Side-chain swaps in a minibinder against a cupin domain

The surface covered by the binder consisted mostly of loops, rich in glycine and other small residues, alongside strands bearing a leucine, a tryptophan and charged side chains. It belonged to a cupin type-2 domain-containing protein from the Terrabacteria group.

Target sequence, possibly one domain of the protein: MPIEVRRFGVGFRRPEGPPGTHGLTGQVIHSDGRGVVSELAFSRGGAIAPHDNPNTTWFCVIEGGGWVLVGDERRRVAAGEAVLWPAGVTHAAWTDHGEMRAIVVEFAGADDAGPPAILEGAGRRLGPGASARPVRGEGRLAERPVDPDRLDRTSGEPL

Starting binder, 78 residues: MKGMTLRELAEMLEGMSEEELRRLAVSPEFRELKQAVAEAFMRKFRAGTLTEEDEAYLRRAIRELDRLNELAREARRR

Folding the sequences together gives this model.
Amino acid sequence: MPIEVRRFGVGFRRPEGPPGTHGLTGQVIHSDGRGVVSELAFSRGGAIAPHDNPNTTWFCVIEGGGWVLVGDERRRVAAGEAVLWPAGVTHAAWTDHGEMRAIVVEFAGADDAGPPAILEGAGRRLGPGASARPVRGEGRLAERPVDPDRLDRTSGEPL
Amino acid sequence: MKGMTLRELAEMLEGMSEEELRRLAVSPEFRELKQAVAEAFMRKFRAGTLTEEDEAYLRRAIRELDRLNELAREARRR
Repeated sequence: MPIEVRRFGVGFRRPEGPPGTHGLTGQVIHSDGRGVVSELAFSRGGAIAPHDNPNTTWFCVIEGGGWVLVGDERRRVAAGEAVLWPAGVTHAAWTDHGEMRAIVVEFAGADDAGPPAILEGAGRRLGPGASARPVRGEGRLAERPVDPDRLDRTSGEPL
Repeated sequence: MKGMTLRELAEMLEGMSEEELRRLAVSPEFRELKQAVAEAFMRKFRAGTLTEEDEAYLRRAIRELDRLNELAREARRR
């Protein structure tokens, strides 16, 4: 199987947002039925307007920094920090005098009850028909809630 | 809802009864409301006139939008 390589960064990003939006460019690097990996870049005074997404998303800052708003909480973020944007929760991000770049990882669907150890590198594979189902711009809640008694049967398997 | 300010949007949402919110959550007007909040924010942000007071109203409106999202999810499961 040949190695698949996709370029991203300067020259591959396109303007994002409604007409008249300034300071925001983005690019989808990969998209399939499990999720989307993309890059967003904010110049000075760039913004993502408040919105919600049916897919659980991680906003991983890799350069610079700015502000995020998730629900009704606001926080500064910088390179080396990742922000959870939960499905169905309104969020926004912006810069004022700085710039920011982020890799955005969007998982299909709302959540499979959230593997709590993602920060520790533990993962699990989503089952068929769960929150990993492709969505077409609309969110879906996980169809199979995690049973606490089943955590022991699935906790040792990688995702 | 076009042209409404962040204050007007927050106060309108906070003034709705539980029953009105449940009806709104499953109506096409809910999408228009989300767009109105986003547009009200962007108008102030692009003009460089967004104040701490505007942000406070934005956060108040967001609390209601997220409550509406929860109500919409609940209605789908019933």

Structures and outcomes alike came from computation, with nothing measured experimentally. The binder met the target through its third and fourth helices. At each step, a script made swaps in the best binder so far, called the parent, which was replaced only when a variant did better.

The first step put histidine in place of Ile62, a fourth-helix residue resting against target Leu69, Gly71 and Thr90. The prediction: a far worse binder. No reliable pose emerged, possibly because a rigid, polar ring could not fit so near the target's backbone.

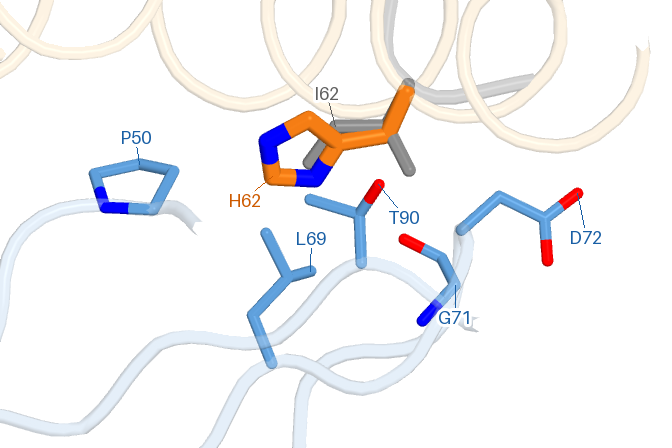
Histidine in place of binder Ile62 near target Leu69, Gly71 and Thr90, with the old side chain gray, the new one orange and target residues blue. Here and below, any dashes link polar atoms that lie close in one sampled model; the text counts only contacts that most of the models share.

Methionine in place of the same Ile62 came with alanine in place of Phe45, whose ring reached from the third helix to target Gly45, Gly46, Ala47 and Trp94. Under these swaps, the modelled interface became much weaker. Met62 kept the old contacts and added target Pro50 and His91, while Ala45 only grazed the surface. Lost aromatic packing, crowding at position 62, or both could have been responsible.

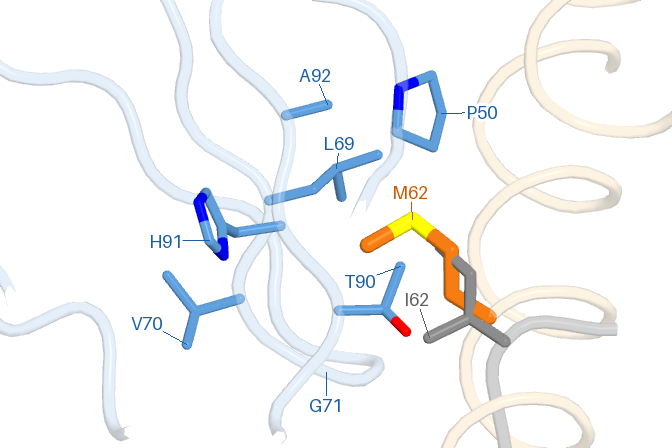
Methionine in place of binder Ile62, with target Pro50, Leu69, Gly71, Thr90 and His91.

Valine in place of Ile62 was paired with tyrosine in place of Asn69, which hydrogen-bonded to target Asp52 and the backbone of target Gly88. Introduced into the parent, the pair was about neutral for predicted binding. Val62 retained target Gly71 and Thr90 but left Leu69, and binder Tyr69 lay against target Gly88 without the hydrogen bonds. The lost interactions seemed dispensable, unless the swaps offset each other.

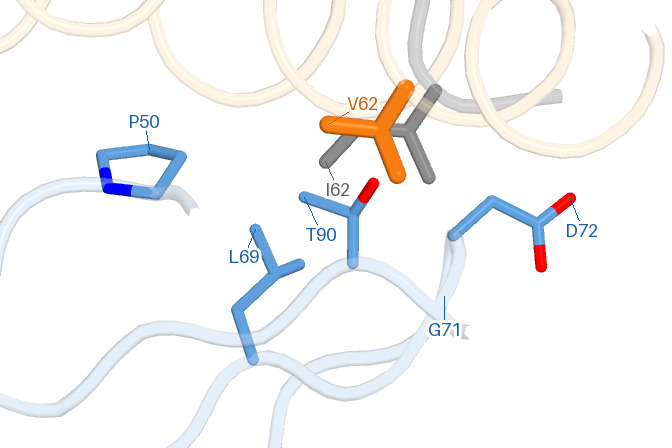
Valine in place of binder Ile62, with target Leu69, Gly71 and Thr90.

The next step combined isoleucine in place of Met42, which lay on target Ala47 and Ala49, with asparagine in place of Leu65, which brushed target Thr90. As modelled, the combination appeared to impair binding severely. Ile42 exchanged target Ala47 for Gly20, and Asn65 hydrogen-bonded to target Thr90. A branched side chain may have followed the loops less well than flexible methionine, or the new bond may not have repaid the cost of removing water from an amide.

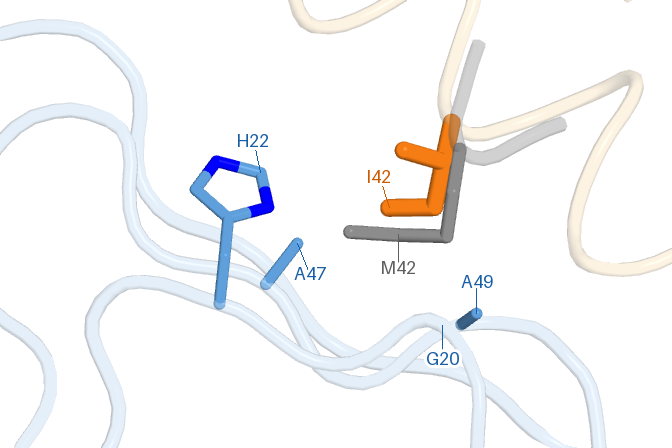
Isoleucine in place of binder Met42, with target Gly20, Ala47 and Ala49.

Glutamate was tried in place of Asp66, a fourth-helix residue that touched target Val89 and hydrogen-bonded to both the backbone and side chain of target Thr90. Following this swap, the complex was predicted to be much less stable. Glu66 preserved those interactions and also reached target Gly71, so the contacts did not explain the result. The longer side chain may have made the same bonds under strain.

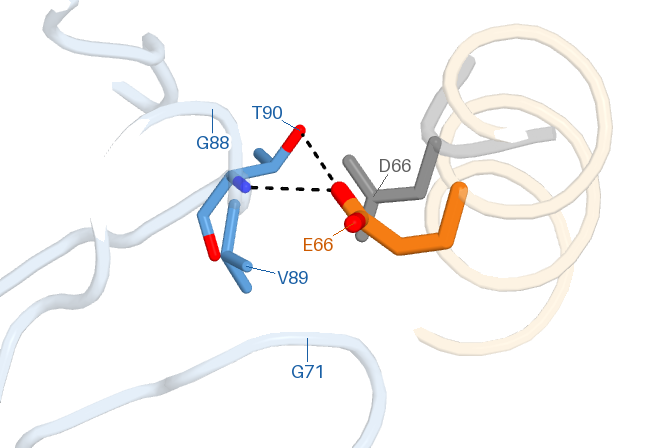
Glutamate in place of binder Asp66, with target Gly71, Val89 and Thr90.

Histidine went in place of Arg63, the salt-bridge partner of target Asp72. Were this swap adopted, the target was expected to be held more weakly. His63 made a hydrogen bond to the same aspartate, but a mostly uncharged ring probably could not match arginine's electrostatic attraction.

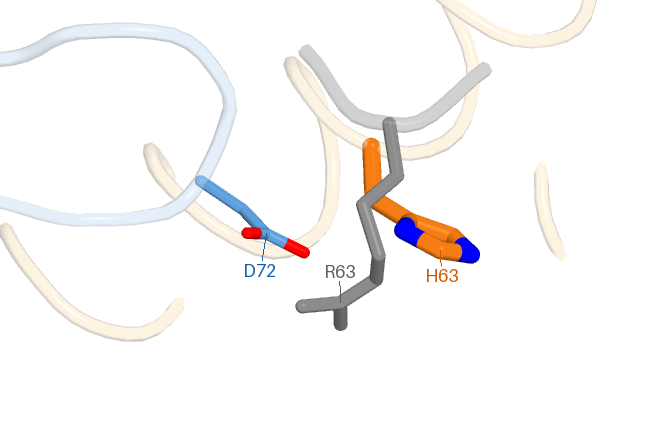
Histidine in place of binder Arg63, with target Asp72.

In the loop between the binder's third and fourth helices, phenylalanine went in place of Leu50 and serine in place of Thr51. Neither old residue touched the target consistently. The computed result: a better binder. Phe50 settled against target Trp94, binder Arg59 gained a hydrogen bond to the backbone of target Asp72, and Ser51 made no lasting contact. Packing between aromatic rings was a plausible cause, although this step did not separate the swaps. Both were carried forward.

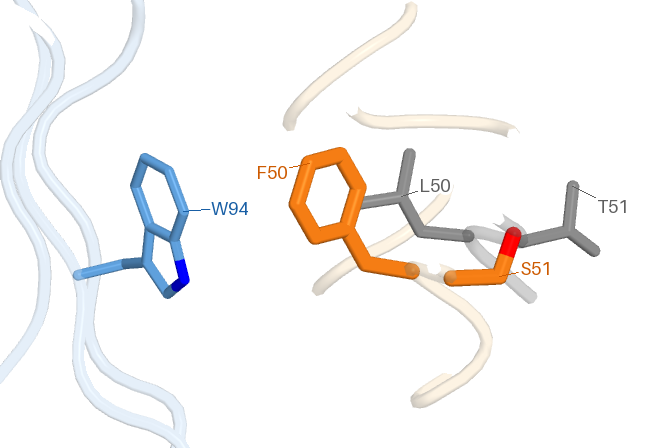
Phenylalanine and serine in place of binder Leu50 and Thr51, with target Trp94.

Threonine was tested in place of Arg76, which lay near the binder's end and close to the like charge of target Arg150. Under this swap, the predicted interface became neither appreciably stronger nor weaker. Thr76 had no persistent contact, suggesting that repulsion at this edge had mattered little. The parent kept its arginine.

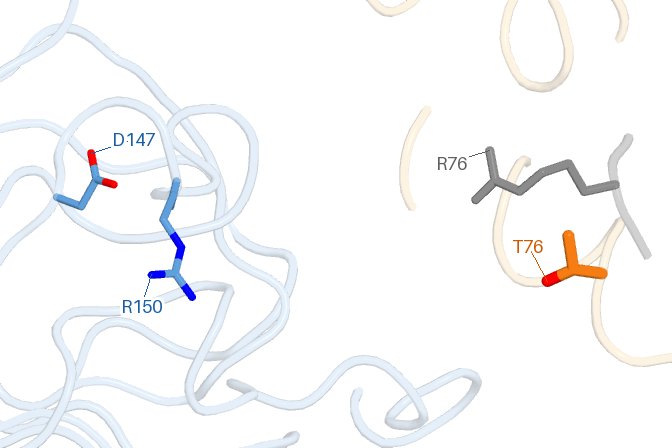
Threonine in place of binder Arg76, with target Asp147 and Arg150.

Serine in place of Asn69, still hydrogen-bonded to target Asp52, was combined with alanine in place of Glu70, which had no regular target partner. Introduced together, they were an improvement for predicted binding. Ser69 only skimmed target Asp52, Ala70 stayed clear, and binder Ile62 regained a contact with target Leu69 that the parent had lost. The contacts offered little explanation, though alanine's preference for helices or a subtle reseating might have helped. Both swaps entered the parent.

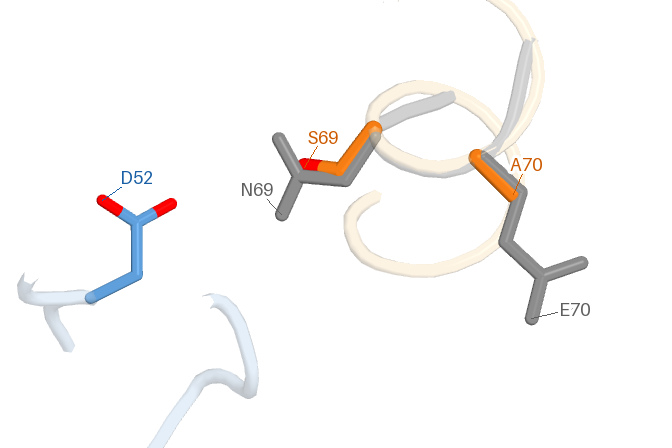
Serine and alanine in place of binder Asn69 and Glu70 near target Asp52, with the old binder laid onto the new pose.

Tyrosines were put in place of Ala38, which lightly touched target Ala49 and Pro50, and Arg73, which just reached target Gly88. In the model, this pair appeared to impair binding greatly. Tyr38 met target Pro18 and Ala49, while Tyr73 found no stable partner. Binder Phe41 lost target Trp94 and binder Met42 lost target His22, so the bulk at position 38 may have displaced the third helix, though a cost at position 73 could not be excluded.

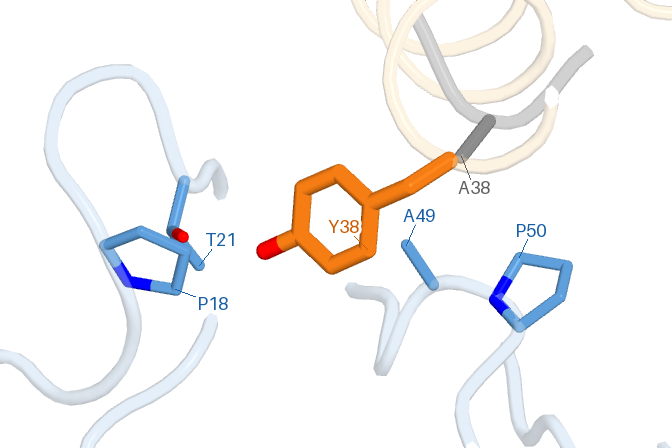
Tyrosine in place of binder Ala38, with target Pro18, Ala49 and Pro50.

Methionine in place of Phe41 accompanied histidine in place of Met42. In the parent, Phe41 spanned target Ala47, Ala49, Pro50 and Trp94, and Met42 covered target Thr21, His22, Ala47 and Ala49. Following the swaps, the modelled complex was less stable. Neither new residue packed against target Ala47, and His42 also left target His22 while hydrogen-bonding to target Thr21. That bond apparently did not make up for the reduced nonpolar coverage.

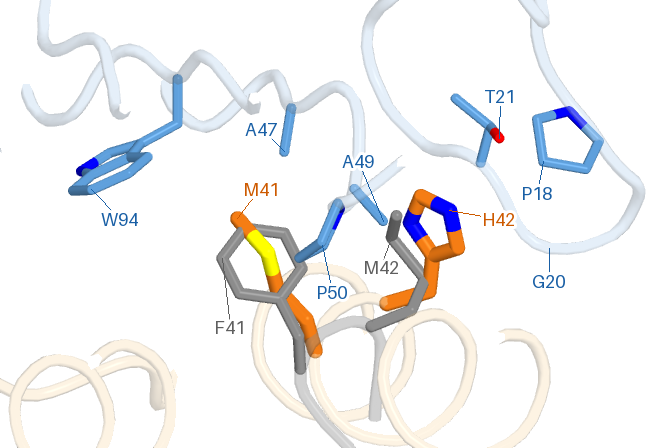
Methionine and histidine in place of binder Phe41 and Met42, with target Thr21, Ala47, Ala49, Pro50 and Trp94.

Isoleucine then went in place of Phe50, the loop residue lying on target Trp94. With this swap adopted, the target was predicted to be held far more weakly. Ile50 made no sustained contact, and binder Glu55 also came away from the tryptophan. This single swap supported the inference that the aromatic ring mattered, since neither leucine nor isoleucine engaged that surface as dependably.

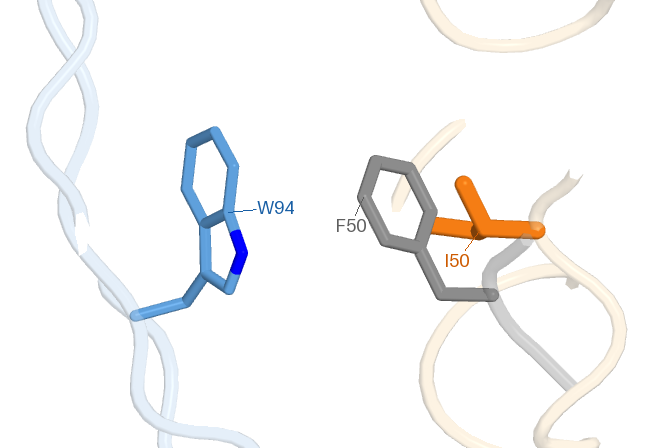
Isoleucine in place of binder Phe50, with target Trp94.

Lysine in place of Arg63 and asparagine in place of Asp66 altered, respectively, the salt-bridge partner of target Asp72 and the hydrogen-bond partner of target Thr90. The modelled outcome: a worse binder. Lys63 touched the aspartate without forming a salt bridge, and Asn66 lost the bonds to the threonine. Both sites seemed sensitive to exact geometry or charge, but their shares of the loss were unresolved.

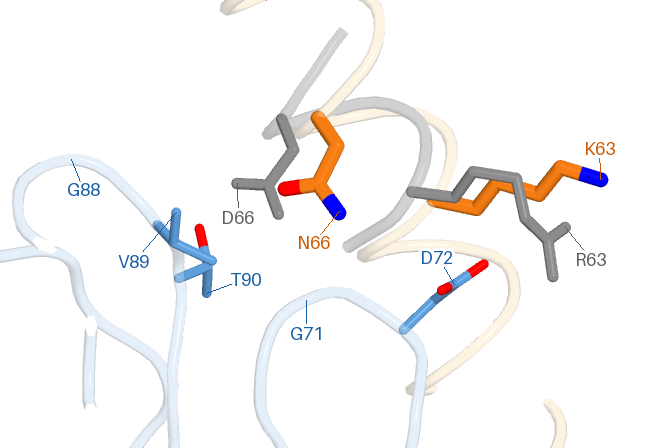
Lysine and asparagine in place of binder Arg63 and Asp66, with target Asp72 and Thr90.

Phenylalanine was tried in place of Met42, which stretched across target Thr21, His22, Ala47 and Ala49. Under this swap, the computed interface became far weaker. The ring kept only target Thr21 and Ala49. In keeping with the isoleucine and histidine variants, this uneven patch appeared to need a flexible, unbranched chain, with hydrophobicity alone being insufficient.

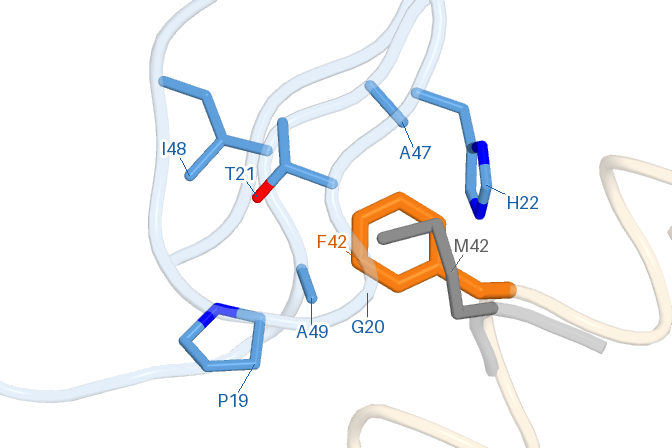
Phenylalanine in place of binder Met42, with target Thr21, His22, Ala47 and Ala49.

Another step put alanine in place of Ile62, then in contact with target Pro50, Leu69, Gly71 and Thr90. Introduced alone, it was predicted to be an improvement for binding. Ala62 touched only target Thr90, but binder Leu58 gained target Trp94 and binder Arg59 gained target Arg74. A small side chain probably let the helix seat better, consistent with the poor showing of the histidine and methionine variants and the neutral one containing valine. Alanine was carried forward.

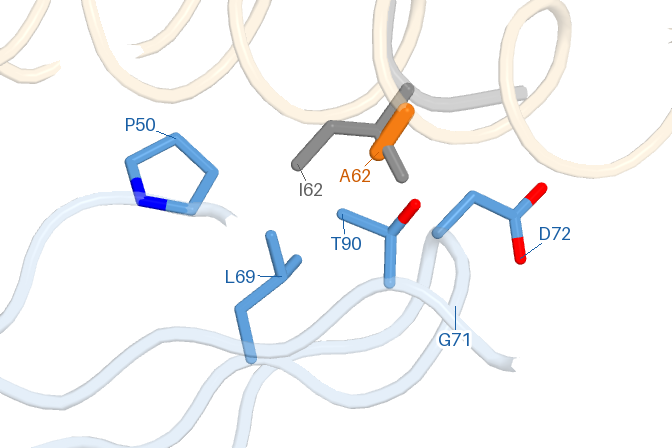
Alanine in place of binder Ile62, with target Pro50, Leu69, Gly71 and Thr90.

Asparagine in place of Arg63, which paired with target Asp72, was tested with threonine in place of Leu65, which grazed target Thr90. When modelled, these swaps appeared to impair binding. Asn63 still touched the aspartate but offered no charge, and Thr65 remained marginal. The missing salt bridge, shared by all the variants at position 63, was a likely cause, although threonine may also have weakened the helix.

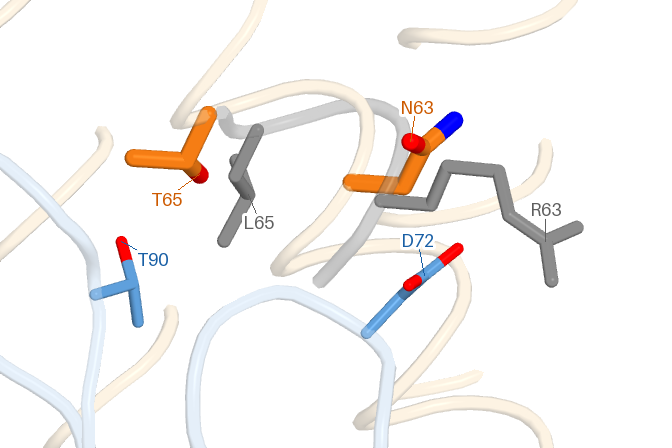
Asparagine and threonine in place of binder Arg63 and Leu65, with target Asp72 and Thr90.

On the third helix, isoleucine went in place of Val37, which scarcely reached target Pro50, and leucine in place of Phe41, which covered target Ala47, Ala49, Pro50 and Trp94. Following these swaps, the complex was expected to be far less stable. The binder could not be placed with confidence. Leucine may have lacked the ring's breadth, or the larger residue at position 37 may have crowded its neighbours.

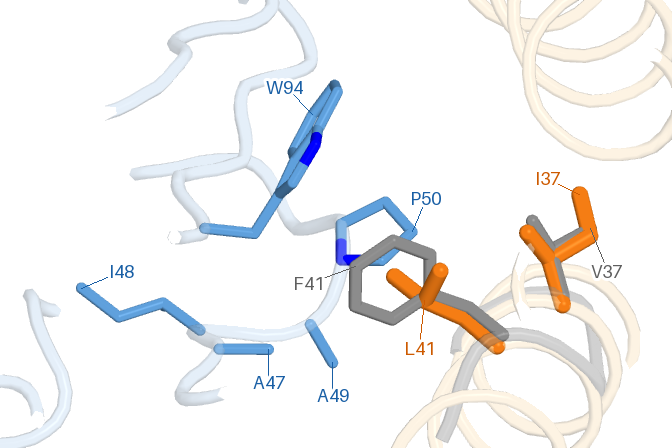
Isoleucine and leucine in place of binder Val37 and Phe41, laid onto the parent's pose near target Ala47, Ala49, Pro50 and Trp94.

Glutamate in place of Phe41, on that same nonpolar patch, came with methionine in place of Asp66, which touched target Val89 and bonded to target Thr90. Were both adopted, the target was predicted to be held much more weakly. The pose was too uncertain to show contacts. Either burying a charge or removing the hydrogen-bonding carboxylate might have sufficed.

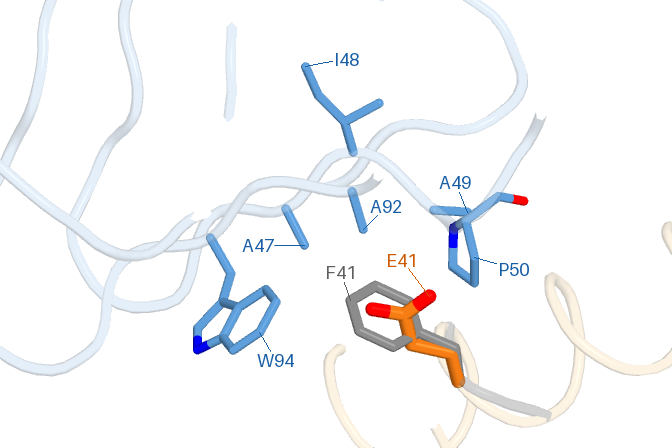
Glutamate in place of binder Phe41, laid onto the parent's pose near target Ala47, Ala49, Pro50 and Trp94.

Glutamate was also put in place of Leu58, a fourth-helix residue seated among target Pro50, Leu69 and Trp94. Introduced into the parent, it was a large setback for predicted binding. No dependable arrangement was found, plausibly because these nonpolar neighbours could not compensate a carboxylate for its lost water.

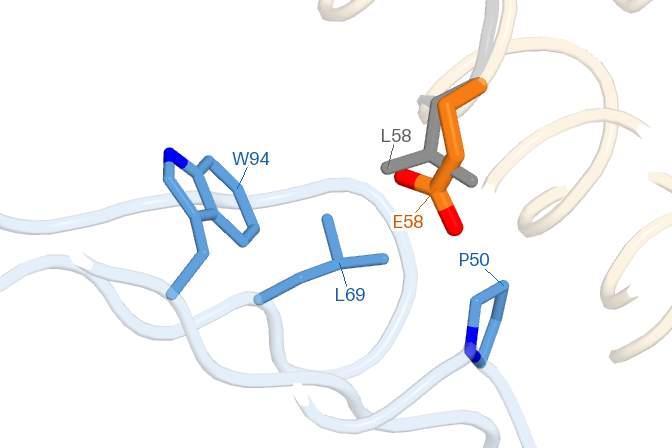
Glutamate in place of binder Leu58, laid onto the parent's pose near target Pro50, Leu69 and Trp94.

The best design overall was the parent formed by alanine in place of Ile62, which also carried Phe50, Ser51, Ser69 and Ala70. Its interface was modelled with confidence, and it was predicted to bind far better than the starting design.

Final binder: MKGMTLRELAEMLEGMSEEELRRLAVSPEFRELKQAVAEAFMRKFRAGTFSEEDEAYLRRAARELDRLSALAREARRR

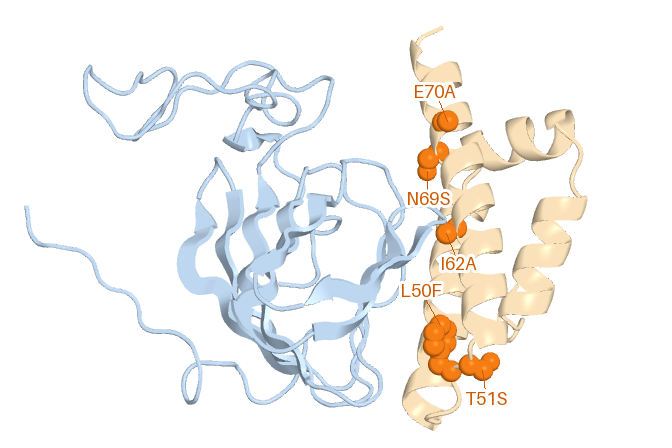
The whole final complex, with the target pale blue, the binder pale orange and side chains that differ from the start as orange spheres.

The predictions favored a nonpolar core over target Ala47, Ala49, Pro50, Leu69 and Trp94. The binder supplied it through aromatic rings at positions 41, 45 and 50, leucine at 58, and a flexible methionine at 42 that also reached target Thr21 and His22. Single swaps supported the choices at 42, 50 and 58, whereas the evidence for 41 and 45 came from pairs. Beside this core, the models preferred binder Arg63 against target Asp72 and the short carboxylate of binder Asp66 against target Thr90. Salt bridges from binder Lys34 to target Asp52 and from binder Glu55 to target Arg74 were present but untested.

The predictions also favored a small residue at binder position 62 and tolerated change at 69, 70 and 76. They argued against charge in the core, branched or ring-bearing side chains at 42, bulk at 62 and possibly 38, and even conservative replacement of the Arg63 and Asp66 pair.